# Recognition of a winged helix-turn-helix domain by a nanobody

The target is a winged helix-turn-helix domain-containing protein from Alphaproteobacteria, and the sequence used may be one domain of it.

Target sequence: MTWTFGDFHLDPDRFLLVRRGAAVSLEPQVLALLIHLVQNHHRMVSKDEIVDVVWQGQAVSDASISSRIRSARQAVDDDGARQAVIQTVYGRGFRFVAAVSTASPHHRHDRLRARWSMRPPTR

Starting nanobody (VHH): EVQLVESGGGLVQAGGSLRLSCVASGITLRDSVMAWYRQPPGNERDWVATIFLGLPGSADSVKGRFTVSRDNAKNTLYLQMNSLEPEDTATYYCWDQNRKIWGQGTLVTVSS

Predicted starting complex, target first:
């Protein structure tokens, strides 16, 4: 499944972020963070959840988490002042707030999904 | 057990070159997103370069100077570092993104 927001395309299966046809170079830990935020755009994601997803619960500093959030914002043309794509939920965590859509280049999965499925994906 | 073991660090003069190796056991490197990170003294670990399915990427600060590659037959990840600068001084770590494991690190010191 490919996610689209602004002029970005995010493909979790290929571990790839593309803007206007060009691959965006970013560190794998930041891309993993971005994928998780996008896949959970409907809710807040806590700092603890980020550590579990990106580092499998290993001890990391707050500075390391903040650095990855800053890099994720920069990769999607956002920043800490605007927070137009990644919002800080003060005292709680972060949320992906840009409008997202899904696309399938083959079979038009959205139409088939609307006919056969009425439930959100489970984790 | 999966292990990543870095080697090839040492003292080098500015402008010099060095090649780092990361030997993996318990996994096939070909199937993983593999990366190099570095930790300068007193700082956090910073991304250096990534390779996945033959597609490399690198941080702007090392672009054109550092090259990541892998030898699937030896199950080894490499970092070729050219035109080294004093600010490249750091402990360099191998990272397996899929299993979220670090190697033990190898120290690179670049002197003026």
């Amino acid at each position: 499944m490919t996610w689209t927001f602004g002029d970005f395309h995010l493909d979790p299966d290929r571990f790839l972020l593309v803007r206007r046809g060009a691959a965006v170079s970013l560190e794998p830990q930041v891309l993993a963070l971005l994928i998780h935020l996008v896949q959970n755009h409907h809710r807040m994601v806590s700092k603890d959840e980020i550590v579990d997803v990106v580092w499998q619960g290993q001890a990391v500093s707050d500075a390391s988490i903040s650095s990855r959030i800053r890099s994720a914002r920069q990769a999607v043309d956002d920043d800490g002042a605007r927070q137009a794509v990644i919002q800080t939920v003060y005292g709680r965590g972060f949320r992906f707030v840009a409008a997202v859509s899904t696309a399938s280049p083959h079979h038009r999965h959205d139409r088939l999904r609307a006919r056969w499925s009425m439930r959100p994906p489970t984790r | 057990e999966v292990q990543l073991v870095e080697s090839g660090g040492g003292l080098v003069q500015a402008g010099g070159s060095l090649r780092l190796s990361c030997v993996a056991s318990g996994i096939t490197l070909r199937d993983s997103v593999m990366a190099w990170y570095r930790q300068p003294p007193g700082n956090e670990r910073d991304w250096v370069a990534t390779i996945f399915l033959g597609l490399p990427g690198s941080a702007d600060s090392v672009k054109g100077r550092f090259t990541v590659s892998r030898d699937n037959a030896k199950n080894t990840l490499y970092l070729q570092m050219n035109s080294l600068e004093p600010e490249d001084t750091a402990t360099y770590y191998c990272w397996d993104q899929n299993r979220k494991i670090w190697g033990q690190g190898t120290l690179v010191t670049v002197s003026s």

The site spans the target's Arg14, Phe15 and Leu16, a loop running through Ser25 and Glu27 into a helix bearing Pro28 and Gln29, and a further stretch from Gln56 to Arg68. The nanobody meets it with both framework residues and complementarity-determining regions (CDRs), numbered sequentially rather than by an antibody scheme. All structures and changes in binding described here come from computation, not experiment. Each variant carries one nanobody mutation and is compared with the current lead, initially the starting design.

(1) The CDR2 mutation p.Gly57Arg is predicted to be very harmful. The nanobody's Gly57 only grazes target Ser25, and with arginine there the complex cannot be modelled with confidence. A long, charged side chain may not fit, or the loop may need glycine's backbone freedom.

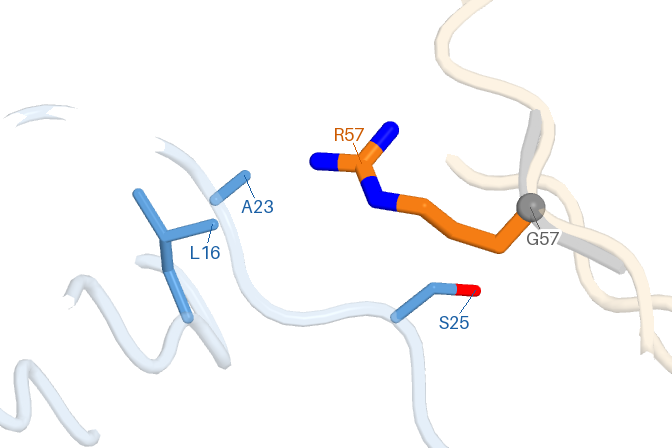
The p.Gly57Arg variant laid onto the earlier pose near target Leu16, Ala23 and Ser25, with the old side chain gray, the new one orange and target residues blue. These views use one predicted model apiece and draw its polar contacts as dashes; the text follows the consensus of the predictions, so the two can differ.

(2) With p.Lys100Glu in CDR3, the nanobody is much less likely to bind, by the model. Its Lys100 rests against target Val53, Val54 and Gln56 and makes a backbone hydrogen bond to Gln58, whereas the variant has no reliable pose. Glutamate shortens the side chain and reverses its charge, which may be unwelcome near target Asp52.

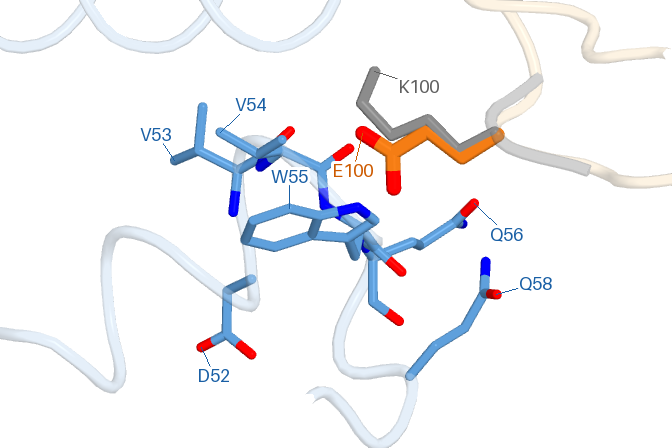
The p.Lys100Glu variant laid onto the earlier pose, beside target Asp52 to Gln56 and Gln58.

(3) Also in CDR3, p.Trp95Thr is predicted to be strongly harmful. The tryptophan lies against target Gln29, and with threonine the nanobody's placement becomes uncertain. A small side chain presumably cannot fill the space left by the indole ring.

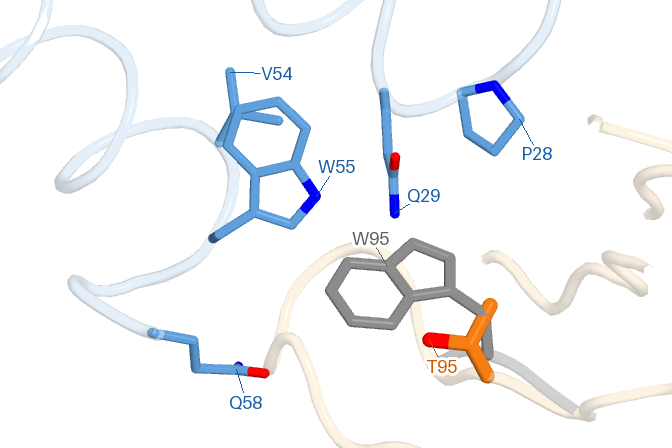
The p.Trp95Thr variant laid onto the earlier pose, near target Pro28, Gln29, Val54, Trp55 and Gln58.

(4) The CDR3 mutation p.Arg99Lys is predicted to be harmless, though it brings no gain. Both side chains are positive and only brush target Gln56, so little changes at the interface. The starting design remains the current lead.

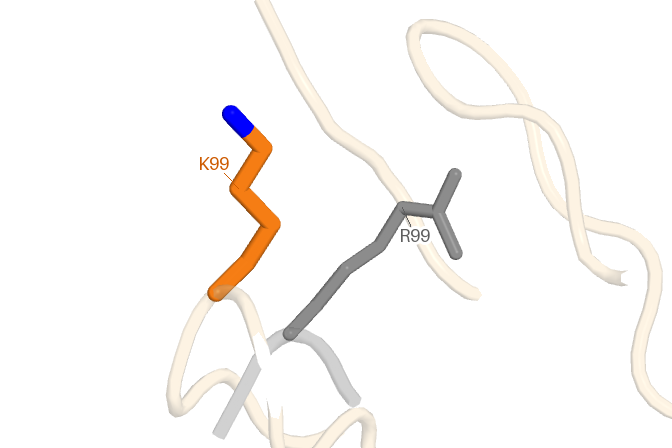
The p.Arg99Lys mutation, with no target residue near enough to draw.

(5) A variant with p.Thr50His in CDR2 is about as likely to bind as the current lead, by the model. Histidine, like threonine, sits against target Pro28. The nanobody's Val33 gains contact with that proline while its Ala35 and Tyr37 lose it, and its Glu44 loses a hydrogen bond to target Ser61. The ring seems to be accommodated without net benefit, and the mutation is not kept.

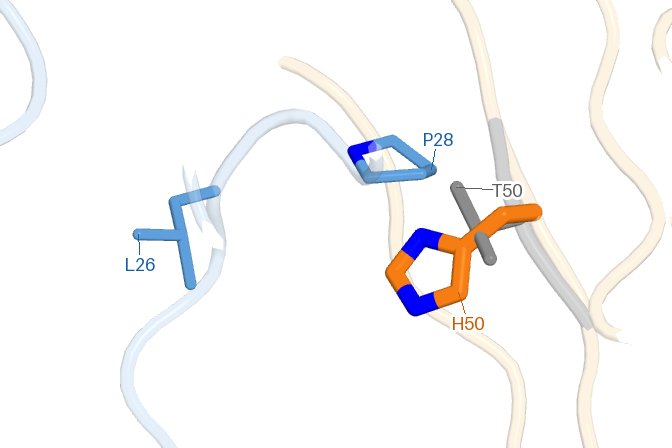
The p.Thr50His mutation beside target Leu26 and Pro28, with the old binder laid onto the new pose.

(6) For p.Phe52His in CDR2, the predicted effect is very helpful. Phenylalanine simply leans on target Arg14 and Phe15, whereas histidine keeps the Phe15 contact and hydrogen-bonds to the backbone of both. The nanobody's Leu53 now reaches target Leu16 and its Val33 reaches Pro28, although its Tyr37 leaves Pro28. The gain probably comes from a compact ring whose nitrogens can pair with exposed backbone groups. This variant becomes the current lead.

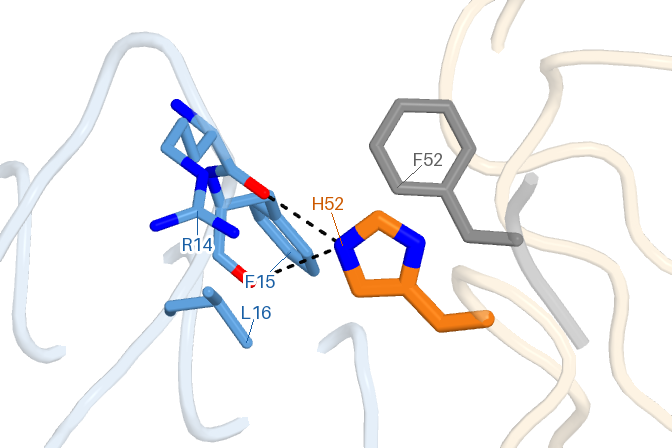
The p.Phe52His mutation beside target Arg14, Phe15 and Leu16.

(7) Adding p.Asn98Thr in CDR3 makes the nanobody more likely to bind, by the model. Neither residue holds a steady contact with the target, and the only change elsewhere is that the nanobody's Val33 leaves target Pro28. The contacts do not explain the gain. The current lead now carries both His52 and Thr98.

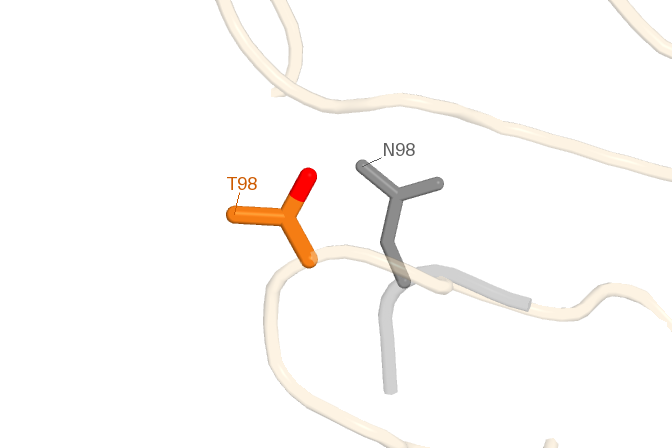
The p.Asn98Thr mutation, with no target residue within drawing range.

(8) Back in CDR2, p.His52Tyr is predicted to do considerable harm. Tyrosine lies against target Arg14 and Phe15, as phenylalanine did, without histidine's hydrogen bonds to their backbone. The nanobody's Ala35 also loses target Pro28, and its Leu53 loses Leu16. A polar group alone is evidently insufficient, perhaps because the hydroxyl projects too far to replace a ring nitrogen.

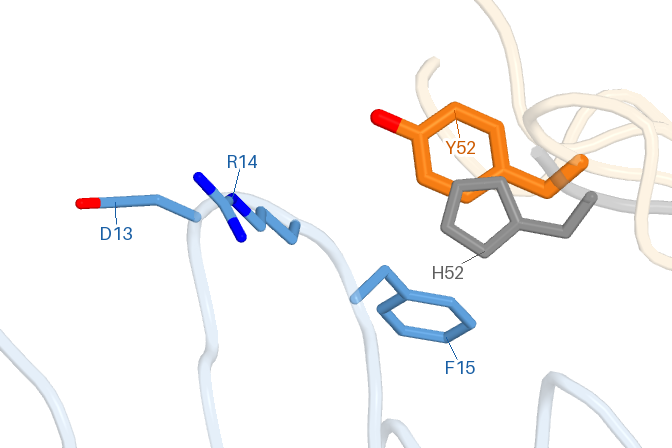
The p.His52Tyr mutation beside target Asp13, Arg14 and Phe15.

(9) In CDR1, p.Val33Leu leaves the nanobody far less likely to bind, by the model. Leucine keeps valine's contact with target Phe15 and extends to Pro28, but the nanobody's Ala35 and Thr50 both lose that proline. The larger side chain appears to hold its neighbors away from the surface.

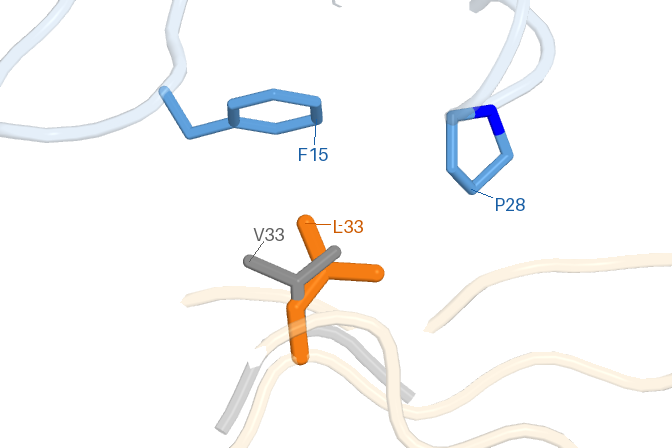
The p.Val33Leu mutation beside target Phe15 and Pro28.

(10) The CDR3 mutation p.Trp95Ser is predicted to be highly harmful. In the current lead, the tryptophan only skims target Pro28 and Gln56, and serine makes no lasting contact. The nanobody's Ala35 loses Pro28 and its Gln97 loses target Phe15, while its Val33 and His52, respectively, pick up those contacts. This rearrangement suggests that tryptophan supports the surrounding binding surface.

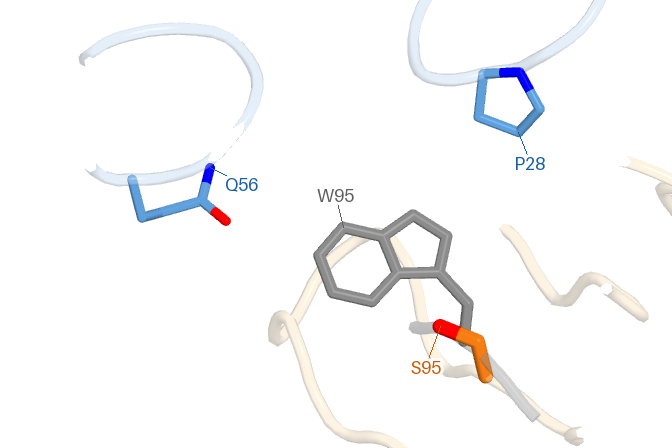
The p.Trp95Ser mutation near target Pro28 and Gln56.

(11) At the same position, p.Trp95Phe makes binding much less likely, by the model. Phenylalanine loses the light contacts with target Pro28 and Gln56, and the nanobody's Ala35 again parts from Pro28. Taken with threonine and serine, this implies that the full size or shape of the indole matters, beyond aromatic character.

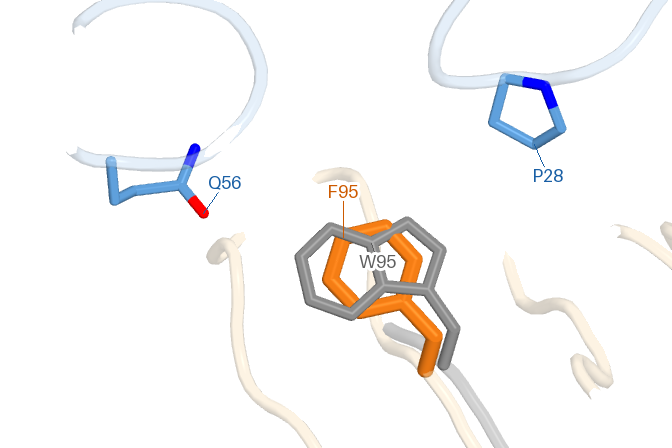
The p.Trp95Phe mutation near target Pro28 and Gln56.

(12) Harm is predicted for p.Leu55Phe in CDR2. Leucine makes a glancing contact with target Ala23, which phenylalanine does not sustain. The rigid ring may fit this edge poorly, although so faint a contact is a weak explanation.

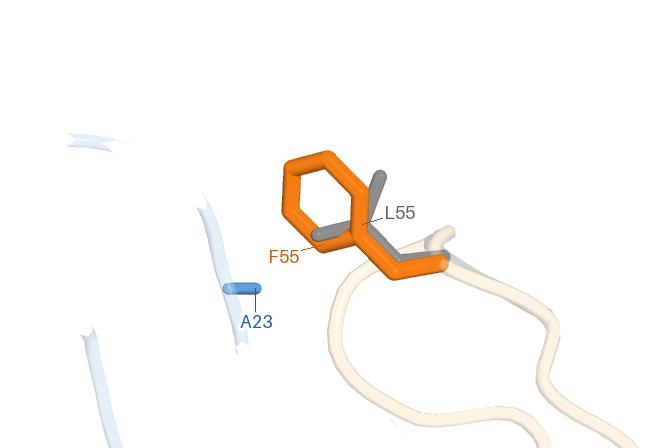
The p.Leu55Phe mutation near target Ala23.

(13) The CDR2 mutation p.Ser58Gly is predicted to be harmless and is not carried forward. The nanobody's Ser58, which began with a backbone hydrogen bond to target Ser25, is only marginally in contact with it in the current lead. Glycine does the same, so the hydroxyl seems dispensable.

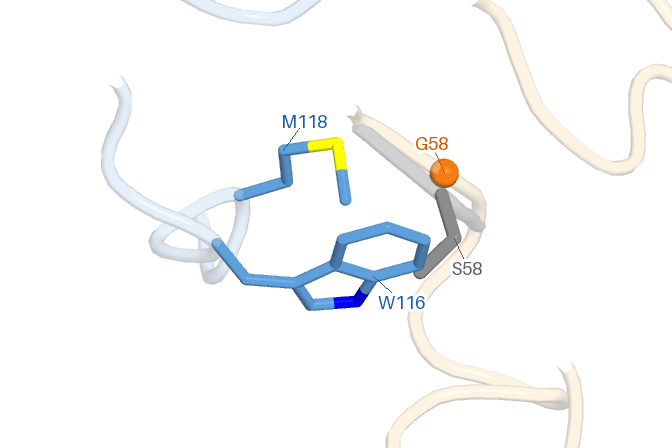
The p.Ser58Gly mutation with target Trp116 and Met118, the old binder laid onto the new pose.

(14) With p.Ser58Glu, the nanobody is less likely to bind, by the model. Even the faint contact with target Ser25 disappears. Since glycine is tolerated, the cost probably comes from glutamate's added length or charge.

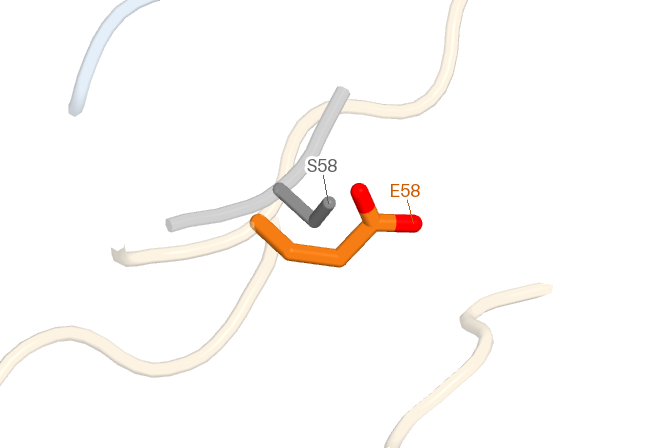
The p.Ser58Glu mutation, with no target residue close enough to show.

(15) In CDR2, p.Ile51Lys is predicted to be severely harmful. Neither side chain touches the target consistently, so the contacts offer no explanation. This isoleucine usually faces the core of a nanobody, where a charge could unsettle the loop that presents His52.

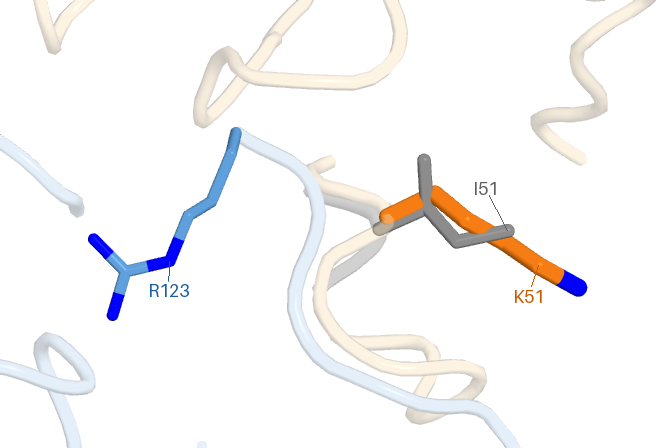
The p.Ile51Lys mutation with target Arg123.

(16) The CDR2 mutation p.Leu53Gly lowers the likelihood of binding, by the model. Leucine rests on target Leu16, while glycine has no steady contact. The loss of this hydrophobic pairing is the probable cause, perhaps along with a looser loop.

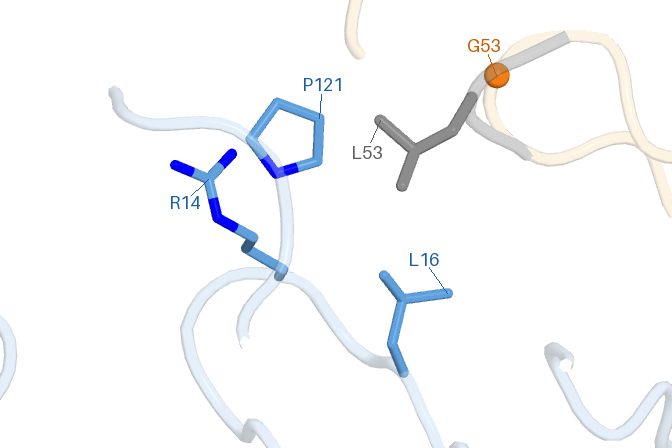
The p.Leu53Gly mutation near target Arg14, Leu16 and Pro121.

(17) For p.Thr50Glu in CDR2, the prediction is a strongly harmful effect. Threonine sits against target Pro28, but the glutamate variant yields no dependable pose. Because the bulkier histidine was tolerated in the starting design, charge is a likelier cause than size: a carboxylate would lie against a nonpolar ring and near target Glu27.

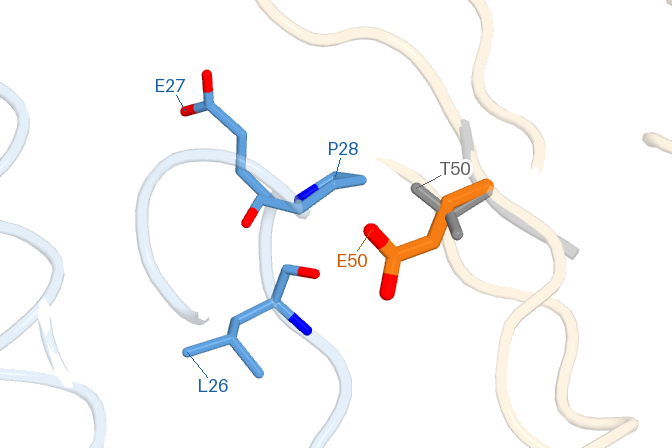
The p.Thr50Glu variant laid onto the earlier pose, beside target Leu26, Glu27 and Pro28.

(18) In CDR1, p.Val33Ile is predicted to be harmful. Isoleucine retains valine's contact with target Phe15, and the nanobody's His52 gains one there, so lost contacts do not account for the result. As with leucine, one extra carbon may be too much, though the penalty is smaller when valine's branching is preserved.

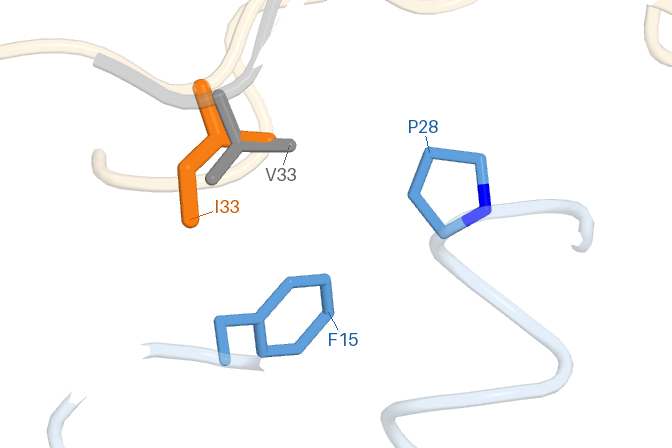
The p.Val33Ile mutation beside target Phe15 and Pro28.

The best design overall is variant 7, which combines p.Phe52His and p.Asn98Thr. By the model, it is much more likely to bind than the starting nanobody, and its interface is predicted with confidence.

Final sequence: EVQLVESGGGLVQAGGSLRLSCVASGITLRDSVMAWYRQPPGNERDWVATIHLGLPGSADSVKGRFTVSRDNAKNTLYLQMNSLEPEDTATYYCWDQTRKIWGQGTLVTVSS

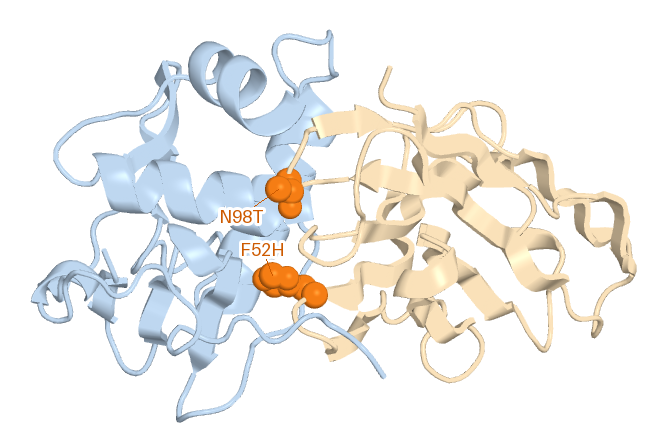
The whole final complex, with the target pale blue, the binder pale orange and the side chains that differ from the start as orange spheres.

The predictions favor a binder that fits closely around target Phe15 and Pro28, using the nanobody's Val33, Ala35, Trp47, Thr50 and Gln97. They call for valine at nanobody position 33, a side chain without negative charge at 50, histidine at 52 to hydrogen-bond to the backbone of target Arg14 and Phe15, and leucine at 53 to cover target Leu16. In CDR3 they favor tryptophan at 95, threonine over asparagine at 98, and lysine at 100 beside target Gln56. The framework adds modelled hydrogen bonds, untested by mutation, from Tyr37 to target Glu27, from Glu44 to target Ser61 and Ser64, and from the Arg45 backbone to target Arg68.

On the nanobody, the predictions argue against glutamate at 50, 58 or 100, positive charge at 51 or 57, larger side chains at 33, six-membered rings at 52 or 55, and smaller side chains at 53 or 95.